The problem posed by this site on a DUF503 domain-containing protein from unclassified Armatimonadota was one of mixed chemistry. Leucine, methionine and isoleucine lay among numerous acidic residues and an arginine, so a binder had to cover nonpolar surface while accommodating the charges around it. All structures and outcomes described here were computed, not measured.

Target sequence: MVIGLCTVELHLLESFSLKDKRRVLQSLMMRIRNRYNVSVTEVDHQNDWTRATVGIACVCTTSRLATQTLNHIINLIEHEPRVMIEDCSVEML

Starting nanobody (VHH): QVQLVESGGGLVQAGGSLRLSCAASGSSNPPRYMGWYRQAPGKQRELVAAISRRMRTKYADSVKGRFTLSRDNAKNTVYLQMNSLKPEDTAVYYCNVYDDDPYWGQGTQVTVSS

Structure prediction before any mutation:
Amino acid sequence: MVIGLCTVELHLLESFSLKDKRRVLQSLMMRIRNRYNVSVTEVDHQNDWTRATVGIACVCTTSRLATQTLNHIINLIEHEPRVMIEDCSVEML
Amino acid sequence: QVQLVESGGGLVQAGGSLRLSCAASGSSNPPRYMGWYRQAPGKQRELVAAISRRMRTKYADSVKGRFTLSRDNAKNTVYLQMNSLKPEDTAVYYCNVYDDDPYWGQGTQVTVSS
Repeated sequence: MVIGLCTVELHLLESFSLKDKRRVLQSLMMRIRNRYNVSVTEVDHQNDWTRATVGIACVCTTSRLATQTLNHIINLIEHEPRVMIEDCSVEML
Repeated sequence: QVQLVESGGGLVQAGGSLRLSCAASGSSNPPRYMGWYRQAPGKQRELVAAISRRMRTKYADSVKGRFTLSRDNAKNTVYLQMNSLKPEDTAVYYCNVYDDDPYWGQGTQVTVSS
């Protein structure tokens, strides 16, 4: 059993209020949850209109599968036009 | 304190090109995010292009293939090469820099005549 942890630092490109940010993040996180069996939530900068830190965790049988799953999710986030990835990190636990 | 110096706007005929630049001073580190937004009369400010410290880029659909964004982290400067300009590109273009807080330029007028 392996736990994959991904931490993603995001910039919200067209957010002009906290309400705009939350709408974008809720939409993005719901799409991730709908396609992948993972936990996903905002873990920092909750009160910043233009910034978010999102944590993503999966439980997998192998590190290879965990890495593949997290890389697919990072790619999904990369294709979201309303956000930009500033940094990301992946850890296997 | 970050100070922004914008240059490169002006009047150009449709099909022409312009290059905008924006230098950020007052920071020892490259900003996390640099980009350009634009606002036409009677419209909301919209994203044109953005680039991260690691050179990841985003473009508005209306400018893809025509505009190219780049940055020089040694100079803390972002450049927007605008090719194949159309009258609908006419707007005030604002440099945006983000580190811990957002900073905005005063804007530079771009006018594309038909």

Numbering is sequential along each chain. Initially, binder Y33 and Y98 lay against target H11, framework Y37 and L47 met the target's L13 loop, and binder R32, R54 and R56 paired with target E86, D87 and E78, respectively. Binder K58 rested on target L13 and M84 and hydrogen-bonded to the backbone of E78, E80 and V83.

The first step, R32E+R54K, tended to leave predicted binding alone and was not kept. In CDR1, position 32 exchanged a salt bridge with target E86 for one with target R51, previously an unwelcome like charge. In CDR2, K54 preserved the pairing with target D87. Each position thus still had a charged partner, which may explain the tie.

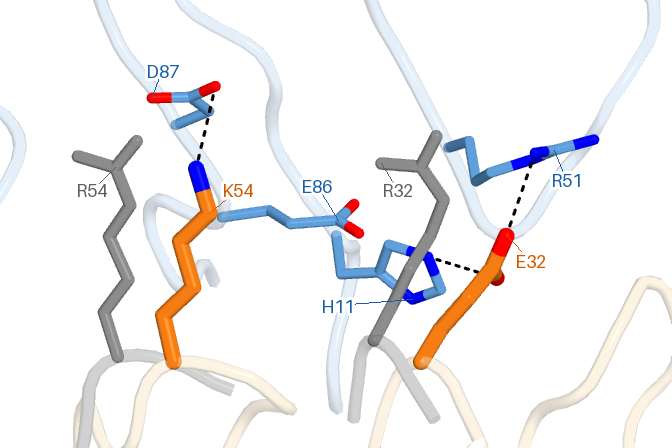
R32E+R54K is shown with target H11, R51, E86 and D87, with old side chains gray, new ones orange and target residues blue. Here and below, any dashes link polar atoms that lie close in one sampled model; some don't hold up in repeat predictions, and the text doesn't count them.

For Y98L+D99K in CDR3, the predicted effect was unfavorable, and no reliable binding arrangement emerged. Binder Y98 had touched target H11, T50 and R51 and hydrogen-bonded to D48, whereas binder D99 had no persistent partner. Leucine cannot make that bond, but the two changes were not separated.

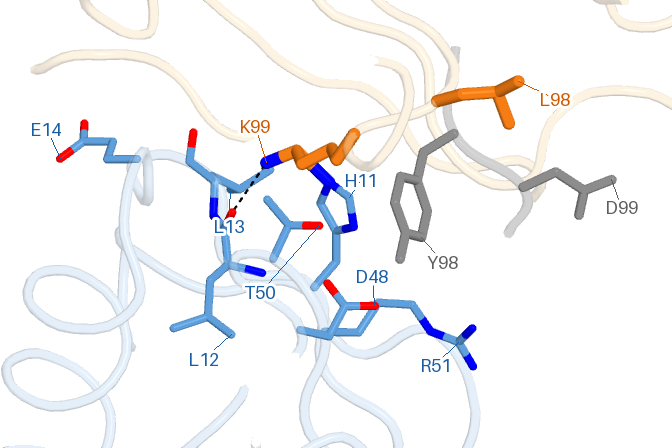
Y98L+D99K is shown near target H11, D48, T50 and R51.

The Y33L+D99V variant, also built from the start, was predicted to bind far more strongly and became the best design so far. L33 in CDR1 kept the tyrosine's contacts with target H11 and M84, and V99 remained without a steady partner. Binder A50 gained contact with target M84, and binder S52 bonded to the backbone of target E86. A smaller residue 33 may have allowed a closer fit, although removing the charge at 99 could also have contributed.

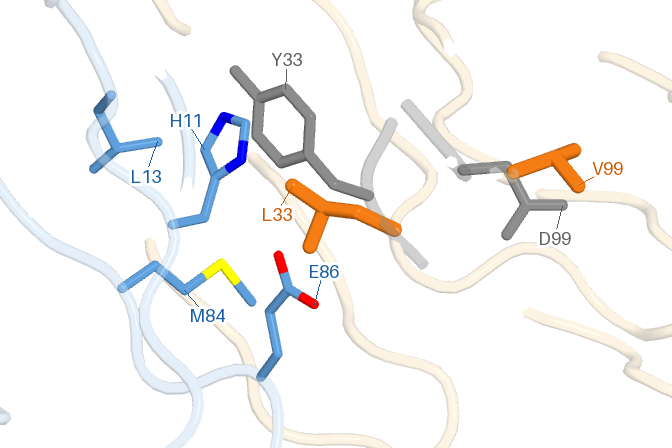
Y33L+D99V is shown near target H11, L13, M84 and E86.

R56S+T57S in CDR2 tended to worsen predicted binding and was discarded. Serine at 56 gave up the salt bridge with target E78 and the packing against I85, while residue 57 only grazed target M84 in either form. The recently gained contacts of binder A50 and S52 also disappeared, suggesting that the loop sat differently.

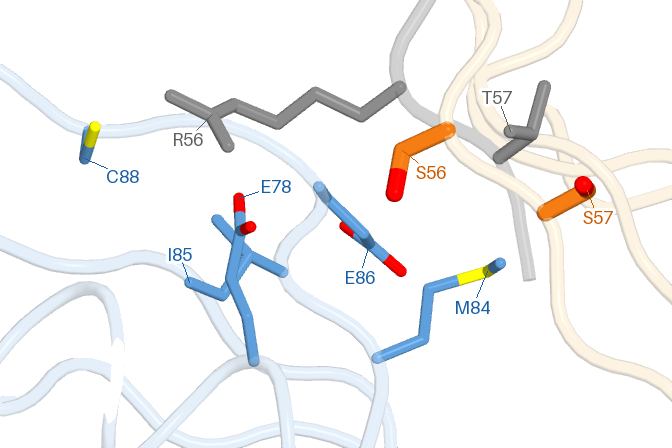
R56S+T57S is shown near target E78, M84 and I85.

For D101G in CDR3, the computed effect was favorable, and the change was carried forward. Neither residue steadily touched the target, but binder R53 now paired with target E86, and binder Y98 engaged target D48 and R51. The benefit was presumably indirect, through greater loop freedom or less negative charge facing an acidic site.

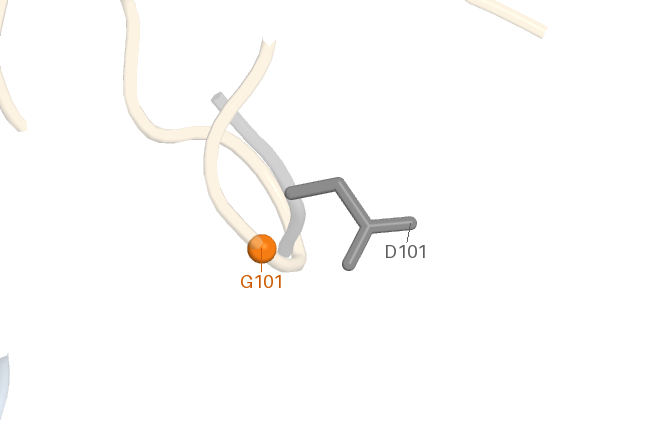
D101G is shown, with no target residue close enough to be drawn.

The R56S variant of this new design was predicted to be neither stronger nor weaker and was not retained. It lost the salt bridge to target E78 and both packing and a backbone hydrogen bond at I85. These contacts were evidently dispensable here. The earlier R56S+T57S loss might therefore have reflected T57S or the different background.

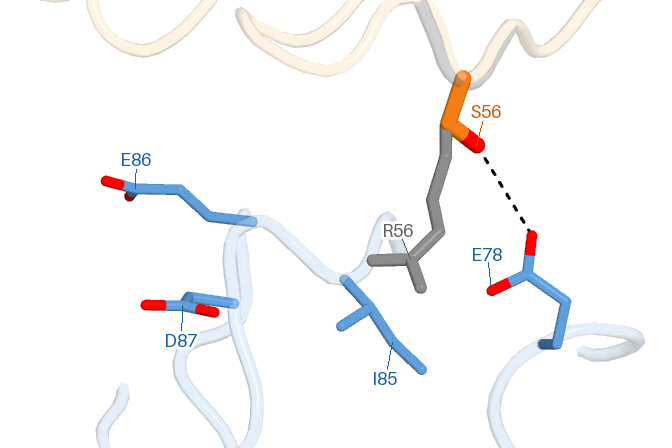
R56S is shown near target E78, I85, E86 and D87.

L33Q+S52F tended to worsen predicted binding greatly, leaving no dependable model of the complex. Binder L33 had rested on target H11 and M84, and S52 in CDR2 had just reached target M84 and I85. Either a polar amide on that largely nonpolar surface or a bulky ring replacing serine could have been responsible.

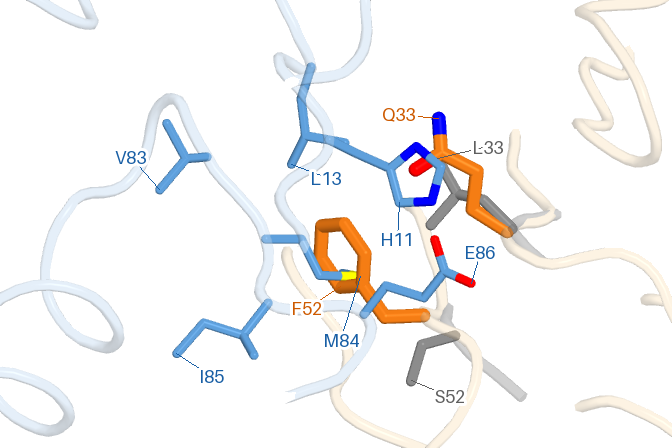
L33Q+S52F, laid onto the earlier design's pose, is shown near target H11, M84 and I85.

For R32E+K58Y, the predicted effect was unfavorable, and the nanobody bound in a different orientation. Y58 in CDR2 met target L13 and E14, abandoning the lysine's bonds to the backbone of target E78, E80 and V83. E32 lay against target I85, E86 and D87 without a salt bridge. Since R32E had appeared in a neutral pair, the lost lysine was the likelier cause: its ammonium group can serve several carbonyls at once, as tyrosine cannot.

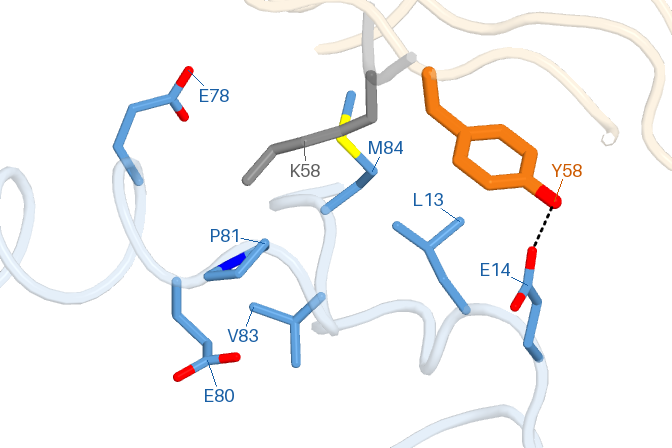
K58Y is shown near target L13, E14, E78, E80 and V83.

The S52K variant, built from the best design so far, was predicted to be much weaker and could not be placed reliably on the target. Serine had only brushed target M84 and I85. A long, charged side chain probably did not fit so close to that strand.

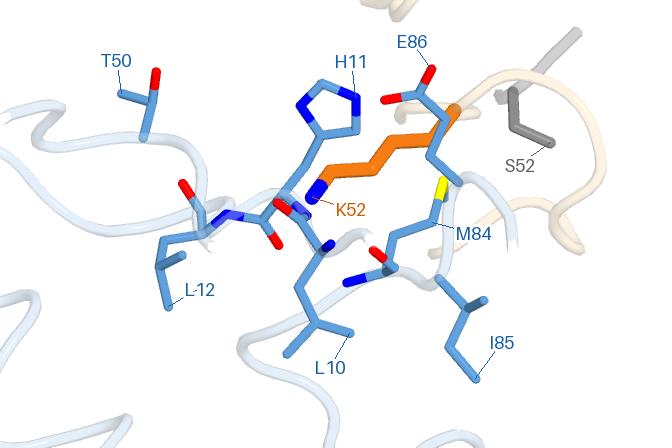
S52K, laid onto the earlier design's pose, is shown near target H11, M84, I85 and E86.

Y98F tended to worsen predicted binding and was not adopted. The ring stayed on target H11 but touched T50 instead of R51, and the hydrogen bond to target D48 was gone, as was the bridge from binder R53 to target E86. The hydroxyl apparently helped position the ring.

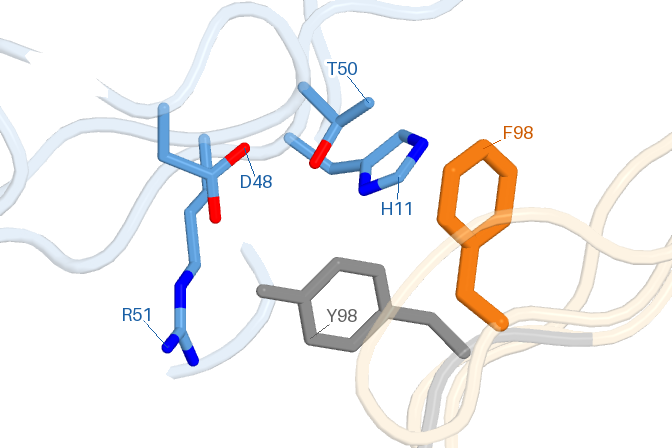
Y98F is shown near target H11, D48, T50 and R51.

For A50W+R56K in CDR2, the computed effect was strongly unfavorable. Tryptophan pressed on target H11, L13 and M84, where alanine had made little contact, and K56 lost the bridge to target E78. Binder Y37 and L47 also lost their hold on target L13. Because R56 had been dispensable, crowding by the indole was the more plausible explanation.

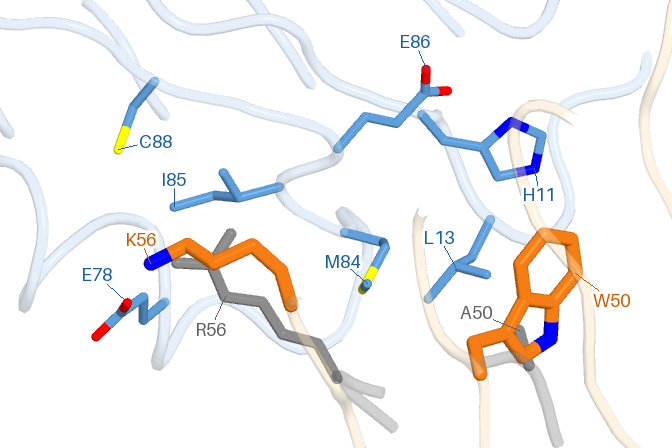
A50W+R56K is shown near target H11, L13, E78 and M84.

The R56F+Y98Q variant was predicted to be neither stronger nor weaker, so the best design so far stood. F56 traded the bridge to target E78 for packing along target I85 through C88, while Q98 retained only target H11. The new packing, with a backbone bond from binder S52 to target E86, may have offset the missing tyrosine.

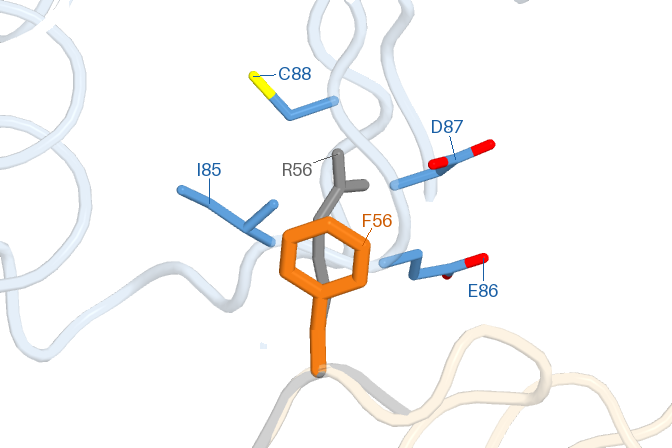
R56F is shown near target I85, E86, D87 and C88, with the old binder laid onto the new pose.

I51F+R56N in CDR2 tended to worsen predicted binding greatly. Residue 51 merely skimmed target M84 before and after, while N56 lost the arginine's hold on target E78 and I85. Given the tolerance already seen at 56, these contacts explained little; the larger F51 may have disturbed the loop's own packing.

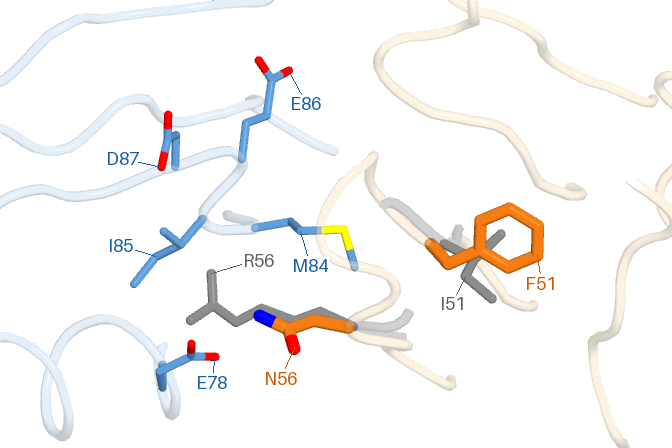
I51F+R56N is shown near target E78, M84 and I85.

For S52T+R56S, the predicted effect was favorable, and both changes were carried forward. T52 packed against target M84, which binder L33 ceased to contact, and S56 again released target E78 and I85. R56S alone had been neutral in the same background, pointing to threonine as the source of the gain. Its extra methyl group plausibly reached the methionine without the bulk of lysine or phenylalanine.

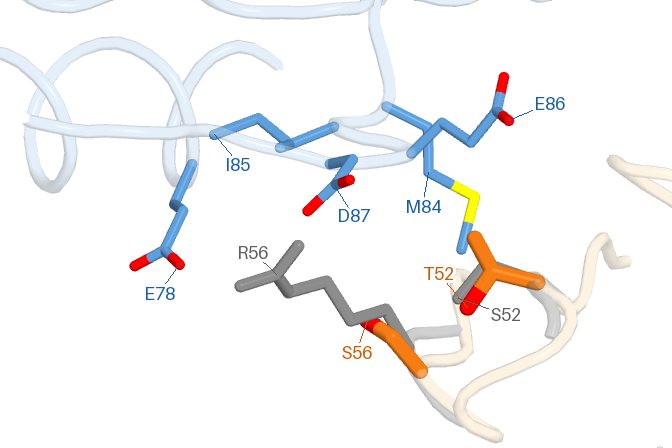
S52T+R56S is shown near target E78, M84 and I85.

The P31V+R54K variant of that design was predicted to bind about equally well and was not kept. Position 31 in CDR1 had no lasting target contact, and K54 maintained the bridge to target D87. Binder R53 lost its pairing with target E86 without evident net cost.

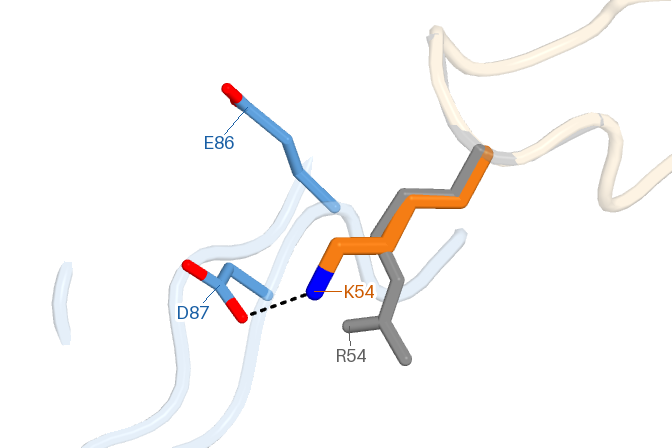
R54K is shown near target E86 and D87.

R32H tended to worsen predicted binding. Histidine still touched and hydrogen-bonded to target E86, but lacked the salt bridge and the packing on target R51. Relief from the nearby like charge apparently did not compensate for losing an ion pair, which the tolerated glutamate of the first step had replaced.

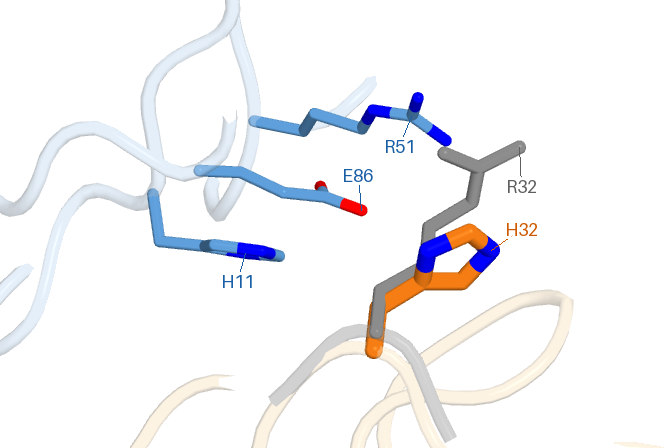
R32H is shown near target H11, R51 and E86.

For P30I+R54K, the computed effect was neutral, and the pair was set aside. Position 30 in CDR1 had no steady partner with either side chain, and K54 again paired with target D87, suggesting that either basic residue sufficed.

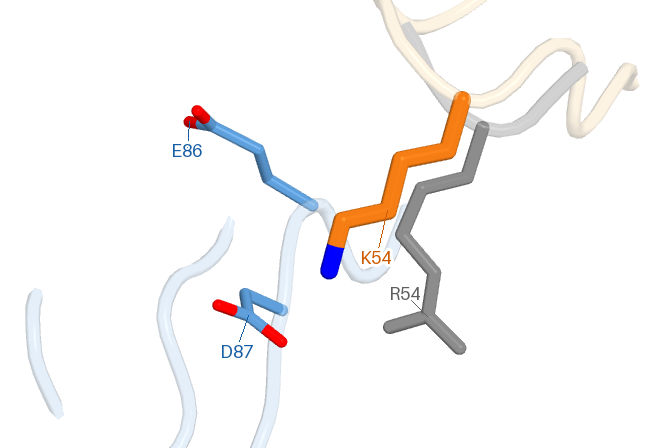
R54K is shown with target E86 and D87.

The R54F+Y98F variant was predicted to be far weaker than the best design so far. F54 forfeited the bridge to target D87 and only grazed target E86, while F98 again lost target D48 and R51. The drop exceeded that of Y98F alone in an earlier background, consistent with an added cost for removing the charge at 54.

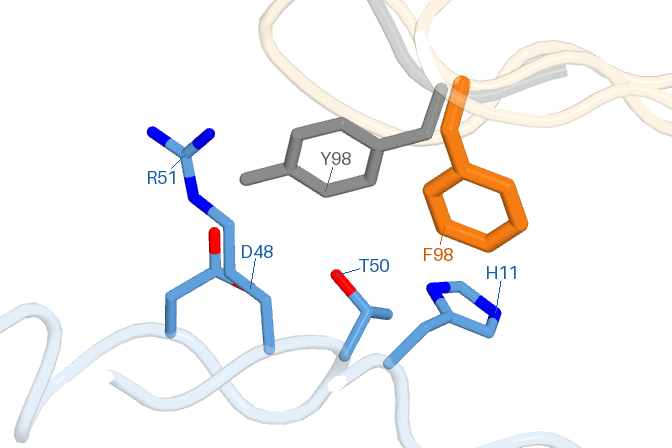
Y98F is shown near target H11, D48, T50 and R51.

L33F+Y98G tended to worsen predicted binding greatly. F33 kept target H11 and added L13, but G98 retained none of the tyrosine's contacts with target H11, D48 and R51. Losing that side chain was a plausible cause, although the return of an aromatic ring at 33 may also have mattered.

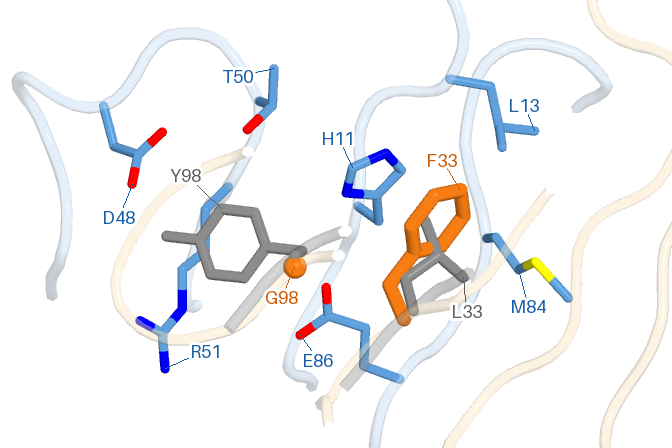
L33F+Y98G is shown near target H11, L13, D48 and R51.

The best design overall carried Y33L+S52T+R56S+D99V+D101G. It was predicted to bind far better than the start, with a confidently modelled interface.

Final sequence: QVQLVESGGGLVQAGGSLRLSCAASGSSNPPRLMGWYRQAPGKQRELVAAITRRMSTKYADSVKGRFTLSRDNAKNTVYLQMNSLKPEDTAVYYCNVYVDGPYWGQGTQVTVSS

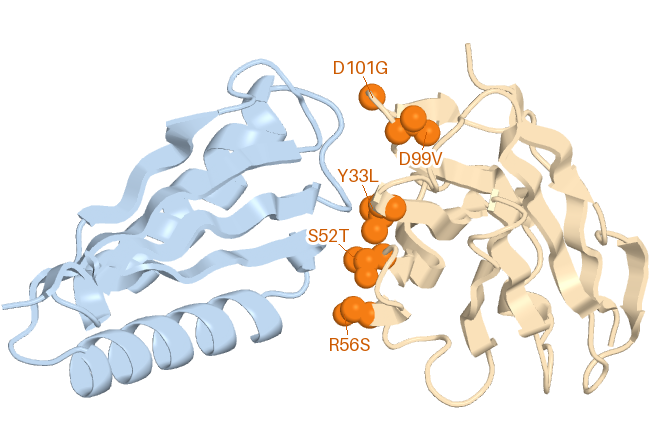
The whole final complex is shown with the target pale blue, the binder pale orange and side chains that differ from the start as orange spheres.

For this target, the predictions favored compact side chains at the center: binder L33 on target H11, and T52 on target M84. Around them, binder Y37 and L47 met target L13, K58 bonded to the backbone of target E80 and V83, and Y98, preferred over phenylalanine, reached target D48 through its hydroxyl. The acidic strand suited basic residues, with binder R32 and R53 at target E86 and arginine or lysine at binder 54 facing target D87. Binder position 56 did not need its arginine, and both gains involving CDR3 removed an aspartate. The predictions argued against lysine at binder 52 and histidine at 32 and, on evidence from paired changes only, against large aromatics at 50 through 52 or the replacement of K58.